Changing a nanobody against a HicB-like antitoxin

The target is a HicB-like antitoxin domain-containing protein from Bacillota: MKIGYYAIFDYNEYDEKEEAYGISISFPDIPECISCARSEEEGLLMAQEALKLNTLTMQVYELPKMTPLKDINLKDNEKAFFISYNTEDIDLSEFTFYDDEGNVIFLQRK

The starting nanobody, numbered sequentially along its chain like the target, is: QVKLQQSGGGLVQPGGSLRLSCAASESFFIILSMGWYRQAPGNQRELVATIFGPGKTKYADSVKGRFTISRDNAKNTVYLQMNNLEPGDTAVYYCNLQARDSDGTFAMYWGQGTQVTVSS

The two are predicted to dock like this:
């Protein structure tokens, strides 16, 4: 199953000449899904990892509807990137999720 | 077994202050982010503030200038100082931790939630 959403990369604090995490990354449809990066290339990888972390525990009915690019209001110094992964490509052993009581949440592969 | 233990909520009058705490029960190899989200009844959970592993912070526009996130790495604890509270800040506040262990496994944790109520 393919899971995909637009991520917003905010370059307001970005300086290409510095090794600082100046790019802020957020997903309009998944408020808890955020990250940051030192470069656009790193950001694309970090955005995909953040998306996996925040959606692998969701049932299909819990997945928010994707907001299309035309409905996303980009500010100055922002870019949108479509970030996706296929759940069939995930190595579940790379991920561990815990509930609020500290118990491991078992993921079910489709 | 890792847990996030939250404390510090409660009832306060408009203009008041509260400090939320969220402590992780163990250390992690790399902390990617620690942060606070809130959810009022009938609303989506929204980001309030986060601090990333390198120290960069991000705030929701609605709390800018009033809330401050900070971290004590020695205690694996993140704090949210909430000043000049408004009725619109009423919600359950959840802490979130995203980390990577030394074998490359990503882990995500949620706290149990802390009620904050702002009313006269």
């Amino acid at each position: 199953m393919k899971i995909g959403y637009y991520a917003i990369f905010d370059y307001n604090e970005y300086d290409e000449k510095e090794e600082a995490y100046g790019i802020s990354i957020s997903f309009p449809d998944i408020p808890e899904c955020i990250s940051c990066a030192r470069s656009e290339e790193e950001g694309l990888l970090m955005a995909q990892e953040a998306l996996k972390l925040n959606t692998l525990t969701m049932q299909v009915y819990e997945l928010p509807k994707m907001t299309p690019l035309k409905d996303i209001n980009l500010k100055d110094n922002e870019k949108a990137f479509f970030i996706s992964y296929n759940t069939e490509d995930i190595d579940l052993s790379e991920f561990t999720f815990y509930d609020d009581e500290g118990n491991v949440i078992f993921l079910q592969r489709k | 077994q890792v847990k996030l233990q939250q404390s510090g909520g409660g009832l306060v009058q408009p203009g008041g202050s509260l400090r939320l705490s969220c402590a992780a029960s163990e250390s992690f190899f790399i902390i990617l982010s620690m942060g606070w989200y809130r959810q009022a009844p009938g609303n989506q959970r929204e980001l309030v503030a986060t601090i990333f592993g390198p120290g960069k912070t991000k705030y929701a526009d609605s709390v800018k200038g009033r809330f401050t996130i900070s971290r004590d790495n020695a205690k694996n604890t993140v704090y949210l100082q909430m000043n000049n509270l408004e009725p619109g800040d009423t919600a359950v506040y959840y802490c979130n931790l995203q980390a990577r262990d030394s074998d490359g496994t990503f882990a995500m944790y949620w706290g149990q939630g802390t009620q904050v109520t702002v009313s006269s």

All structures and binding effects described here come from computation, and none has been measured.

What happens when the nanobody takes F to Y at position 52, P to L at 54, K to F at 56 and Q to F at 98? Predicted affinity falls, and the starting design remains the template. In its CDR2 loop, F52 rests on target I34, S35 and C36, P54 meets target Y21, and K56 forms a salt bridge with target E13. The mutant has no reliable pose, so the loss cannot be traced to any one change.

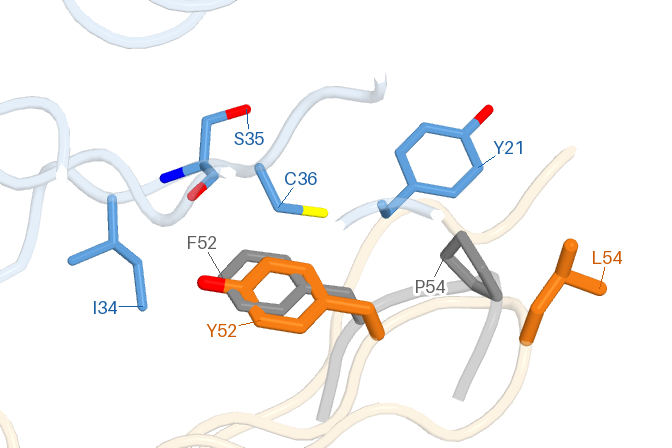
F to Y at 52 and P to L at 54, overlaid on the earlier pose near target Y21, I34, S35 and C36, with old side chains gray, new ones orange and target residues blue. Throughout, dashed lines are the polar contacts of just the one model drawn; only those that persist from model to model count as bonds in the text.

How does the nanobody respond to F to K at position 52, F to Y at 106, A to L at 107 and Y to T at 109? This mutant is predicted to bind more weakly and cannot be placed with confidence. It alters both CDR2 and the CDR3 stretch where F106 lies against target E49 and F95, and Y109 against target Y98. Losing the rings at 52 and 109 could cost packing, but neither change is isolated.

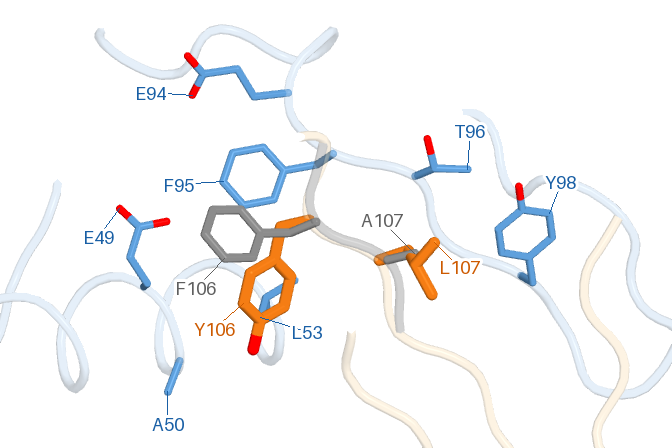
F to Y at 106 and A to L at 107, overlaid on the earlier pose near target E49, L53 and E94 to T96.

What does M to F at position 108 do alone? It is predicted to weaken binding. The template's methionine touches target L53, N54 and F97 while its backbone hydrogen-bonds to target T96 and Y98, like a neighboring strand in a sheet. No dependable pose emerges with phenylalanine, perhaps because a rigid ring cannot follow the space a flexible chain fills.

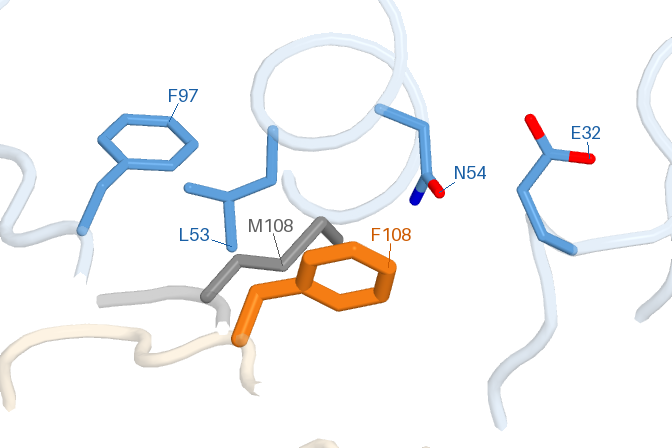
M to F at 108, with target E32, L53, N54 and F97.

What follows from L to M at position 32, G to N at 55, R to V at 100 and T to I at 105? Predicted affinity rises sharply, and this mutant becomes the template. In CDR1, where leucine had no steady contact, M32 reaches target S35, M46 and A50. I105 keeps threonine's contact with target F95 and adds E94. V100 only grazes target M46, and N55 makes no lasting contact.

The pose also shifts: binder I30 settles against target Y21 and M46, and binder S33 against target I34, while binder Y37 loses its hydrogen bond to the target E32 backbone. Better burial of nonpolar surface is a plausible reason for the gain, though the credit belongs to the set.

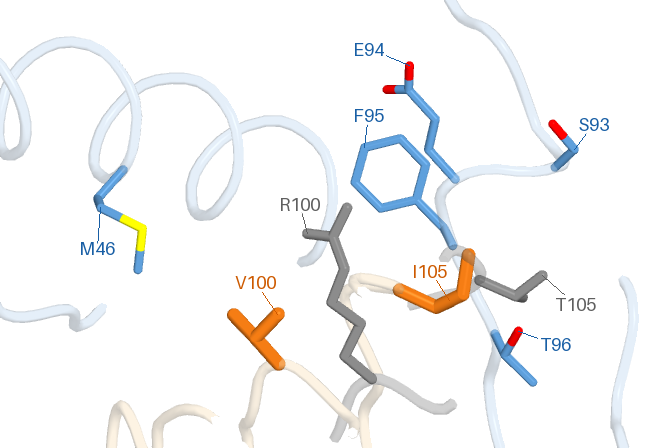
T to I at 105 and R to V at 100, with target M46 and S93 to T96.

What is the effect of Q to S at position 98, in CDR3? The mutant comes out behind in the prediction. In the shifted pose, glutamine hydrogen-bonds to target N54 and the backbone of target E32, and leans on target L53. Serine merely brushes L53. It is polar too, but apparently too short to reach those partners.

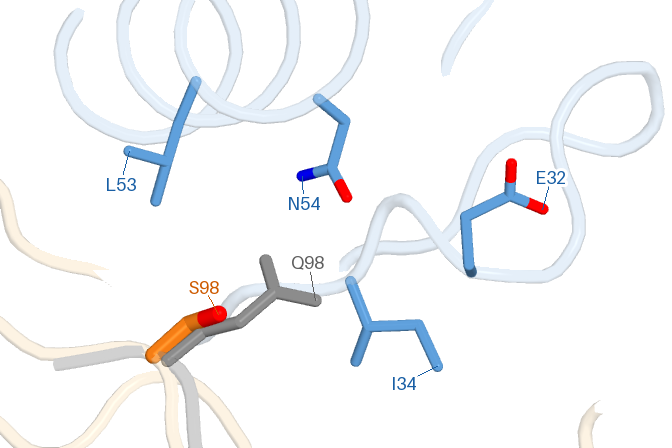
Q to S at 98, with target E32, I34, L53 and N54.

How does S to R at position 33 fare? It is predicted to be severely damaging. The small serine sits against target I34, and with arginine no trustworthy pose is found. A long, charged side chain may simply have no room there.

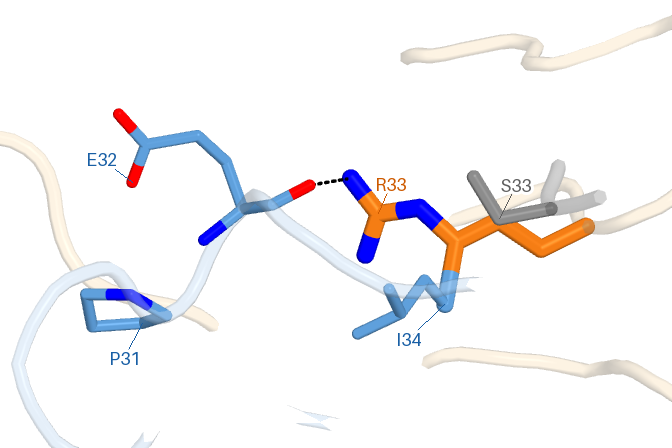
S to R at 33, with target P31, E32 and I34.

What about M to Y at position 108? Predicted affinity drops steeply. Tyrosine keeps target L53 and gains a hydrogen bond to target N54, but the contact with target F97 and the backbone pairing with T96 and Y98 disappear. Binder M32 also leaves target A50. Together with the phenylalanine result, this suggests that a ring fits poorly here, whatever hydrogen bond it adds.

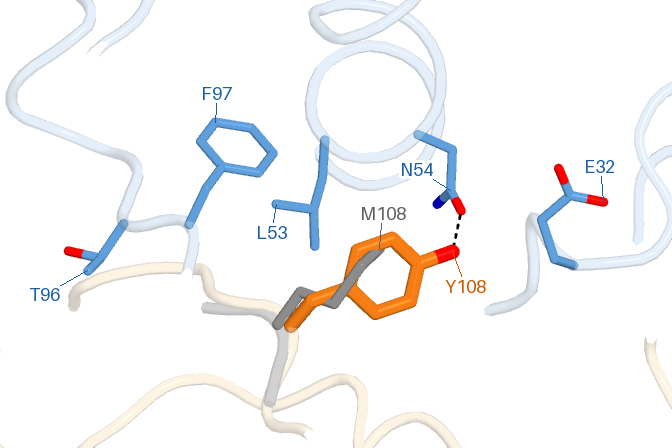
M to Y at 108, with target E32, L53, N54, T96 and F97.

Where do I to V at position 30, F to P at 52, Q to E at 98 and I to D at 105 lead? The mutant is predicted to bind far more weakly, with no credible pose. All these positions touch the target in the template. Proline removes the ring lying on target S24 and I34, and the new acids would sit near target E32 and E94. Lost packing and charge repulsion are both possible, and cannot be separated.

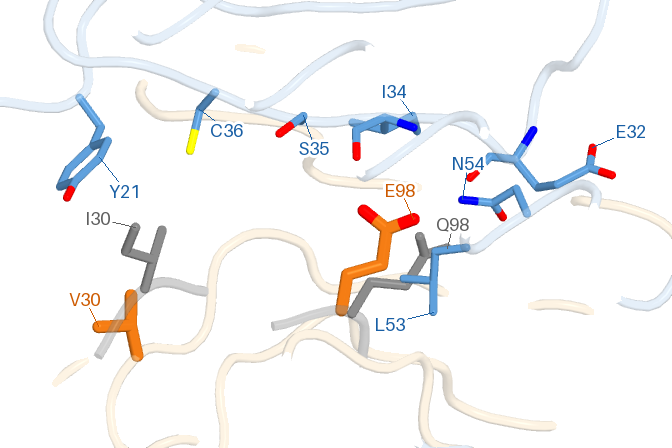
Q to E at 98 and I to V at 30, overlaid on the earlier pose near target Y21, E32, I34, L53 and N54.

What does S to F at position 33 bring? It is predicted to weaken binding greatly. Phenylalanine keeps target I34 and adds E32, and binder M108 picks up target N54, so the contacts alone do not explain the loss. Since arginine also fares badly, the likeliest inference is that this position needs to stay small.

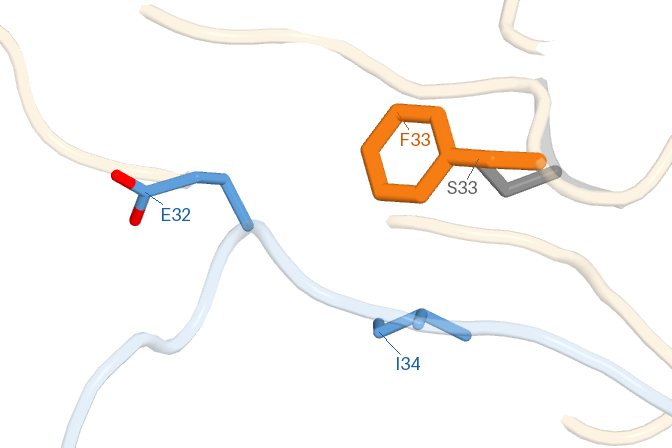
S to F at 33, with target E32 and I34.

What happens with P to L at position 54 by itself? This is predicted to be highly advantageous, and the mutant becomes the template. Proline touches target E13 and G22. Leucine keeps both and adds target Y21, and the backbone at binder positions 54 and 55 now hydrogen-bonds to target E13. Proline has no backbone NH to donate, so replacing it plausibly frees the loop to bond while supplying a larger nonpolar side chain. The same change was part of the first mutant, which shows how little a grouped result says about each member.

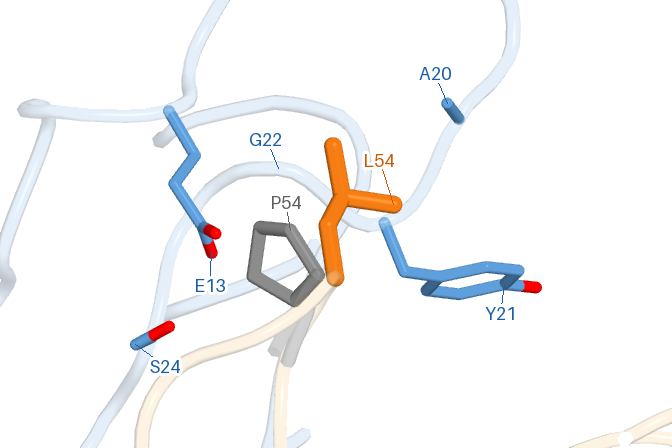
P to L at 54, with target E13, A20, Y21, G22 and S24.

How does K to N at position 58 compare? It comes out ahead in the prediction and is carried into the template. This CDR2 lysine only skims target S26, and asparagine has no steady partner at all. The contacts offer no explanation for the gain.

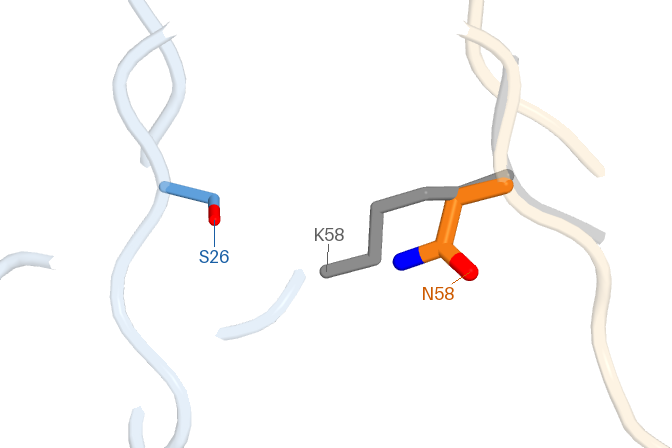
K to N at 58, with target S26.

What results from Q to M at position 98? Predicted affinity falls. Methionine still lies against target L53 but gives up the hydrogen bonds to target E32 and N54. Binder M108 also loses target F97, and binder K3 loses target Y98. Serine offers polarity without reach and methionine reach without polarity, so the site seems to need both.

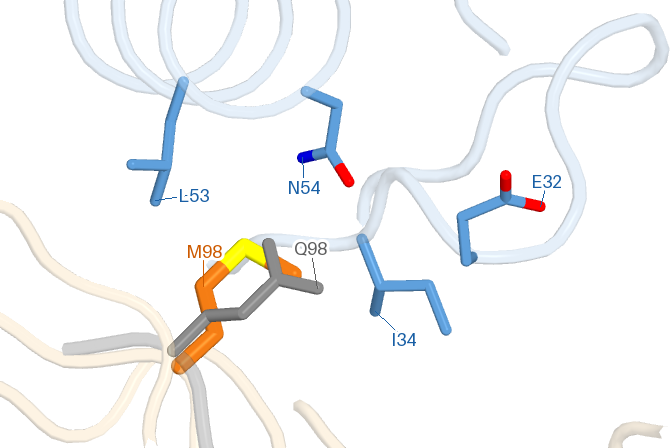
Q to M at 98, with target E32, I34, L53 and N54.

What if position 32 goes from M back to L? The mutant is predicted to bind more weakly. Leucine holds target S35 but loses M46 and A50, and CDR2 sheds contacts with target D10, E13 and Y21. Methionine's longer, unbranched chain probably reaches the target helix more easily. This reversal supports a role for M32 in the earlier grouped gain.

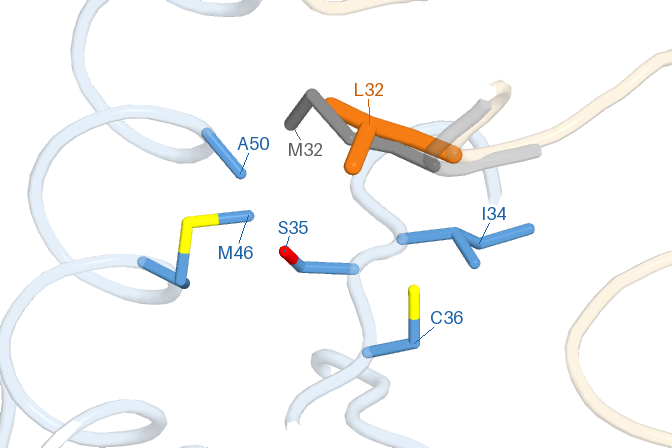
M to L at 32, with target I34, S35, C36, M46 and A50.

How does F to Y at position 106 do on its own? It is predicted to be tolerated, with essentially no change, and the template keeps phenylalanine. Either ring lies against target M46, E49 and F95, with the backbone paired to target E94 and T96. The added hydroxyl appears to find room but no useful partner.

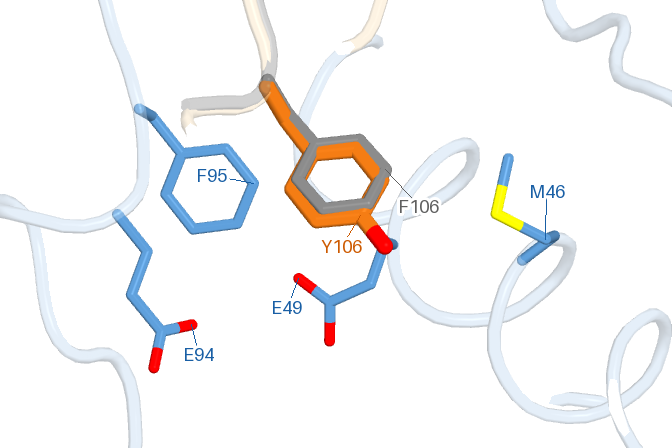
F to Y at 106, with target M46, E49, E94 and F95.

What comes of G to T at position 53, I to V at 105, F to Y at 106 and Y to F at 109? The combination is predicted to be very damaging and yields no convincing pose. Tyrosine at 106 is neutral alone, so suspicion falls on the others. G53 lies close to target E13, Y21, S24 and C36, where threonine might crowd the loop, but trimming I105 or Y109 could also contribute.

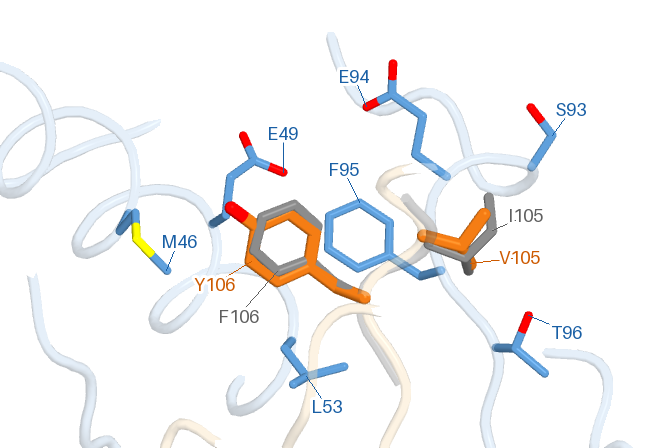
F to Y at 106 and I to V at 105, with target M46, E49, L53 and S93 to T96.

What does I to S at position 105 do? It is predicted to weaken binding. Isoleucine covers target E94, F95 and T96, whereas serine loses F95 and only grazes S93, E94 and T96. Binder W110 also parts from target D100. A sizable nonpolar side chain seems to suit this strand better than a small polar one.

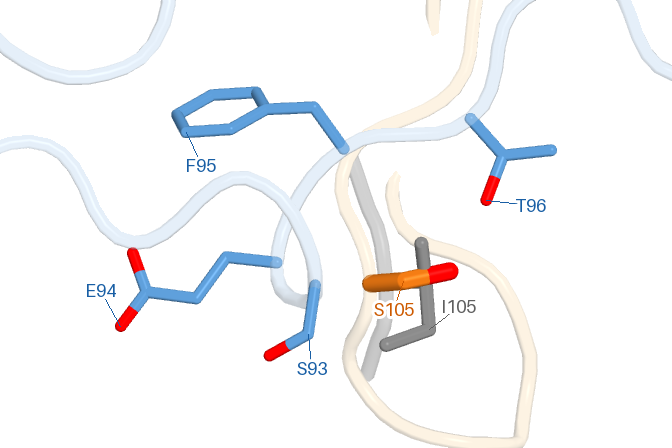
I to S at 105, with target S93, E94, F95 and T96.

What is the outcome of L to H at position 54? The mutant comes out behind in the prediction. Histidine still touches target E13 but loses Y21 and G22, and the backbone hydrogen bonds from binder positions 54 and 55 vanish. Histidine has a backbone NH too, so leucine's advantage probably also depends on a nonpolar shape that seats the loop.

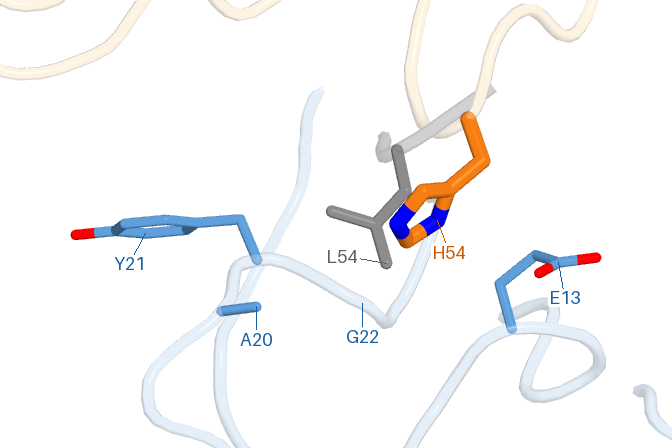
L to H at 54, with target E13, A20, Y21 and G22.

How does the design take M to K at position 32? Predicted affinity falls a long way. Lysine retains target S35 and M46 and adds a hydrogen bond to the target C36 backbone, but loses A50, while binder I30 loses target M46. That bond probably cannot repay the cost of burying a charge in a largely nonpolar spot.

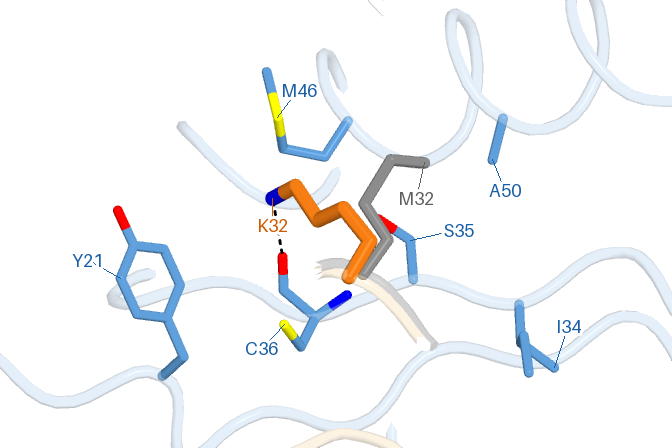
M to K at 32, with target Y21, I34, S35, C36, M46 and A50.

What happens with F to H at position 52? It is predicted to be damaging. Phenylalanine spans target S24, S26 and I34, while histidine keeps S24 and I34 but loses S26. The smaller, more polar ring seems to cover these strands less well.

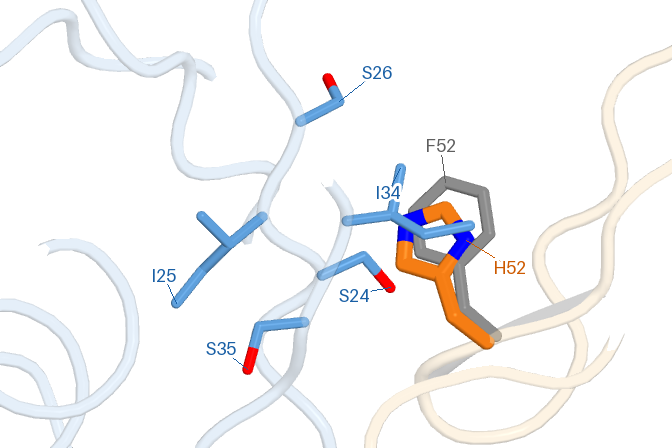
F to H at 52, with target S24, I25, S26, I34 and S35.

The best design overall carries M32, L54, N55, N58, V100 and I105. It has a confidently modelled interface and is predicted to bind far more tightly than the start. Its sequence is: QVKLQQSGGGLVQPGGSLRLSCAASESFFIIMSMGWYRQAPGNQRELVATIFGLNKTNYADSVKGRFTISRDNAKNTVYLQMNNLEPGDTAVYYCNLQAVDSDGIFAMYWGQGTQVTVSS

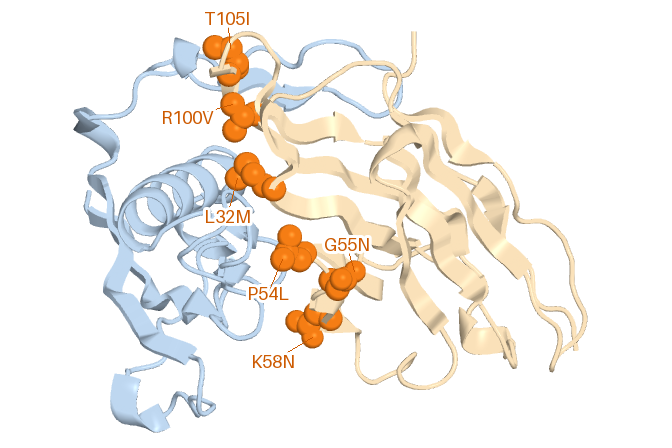
The whole final complex, with the target pale blue, the binder pale orange and side chains that differ from the start as orange spheres.

Against this target, the predictions favor a CDR3 whose backbone pairs with target E94, T96 and Y98. Along it, the binder does best with nonpolar isoleucine at 105, phenylalanine or tyrosine at 106, and flexible methionine at 108 against target L53 and F97. Glutamine at binder position 98 supplies the reach and polarity to link target E32 and N54.

In the other loops, the predictions favor methionine at 32 against target M46 and A50, a small serine at 33, phenylalanine at 52 over target I34, and leucine at 54 beside target Y21, with the nearby binder backbone bonding to target E13. Asparagine is preferred to lysine at 58, for unclear reasons. The binder features to avoid are bulk at 33, rings at 108, charge or a shorter branched chain at 32, proline or histidine at 54, histidine at 52, serine at 105, and loss of the hydrogen bonds at 98.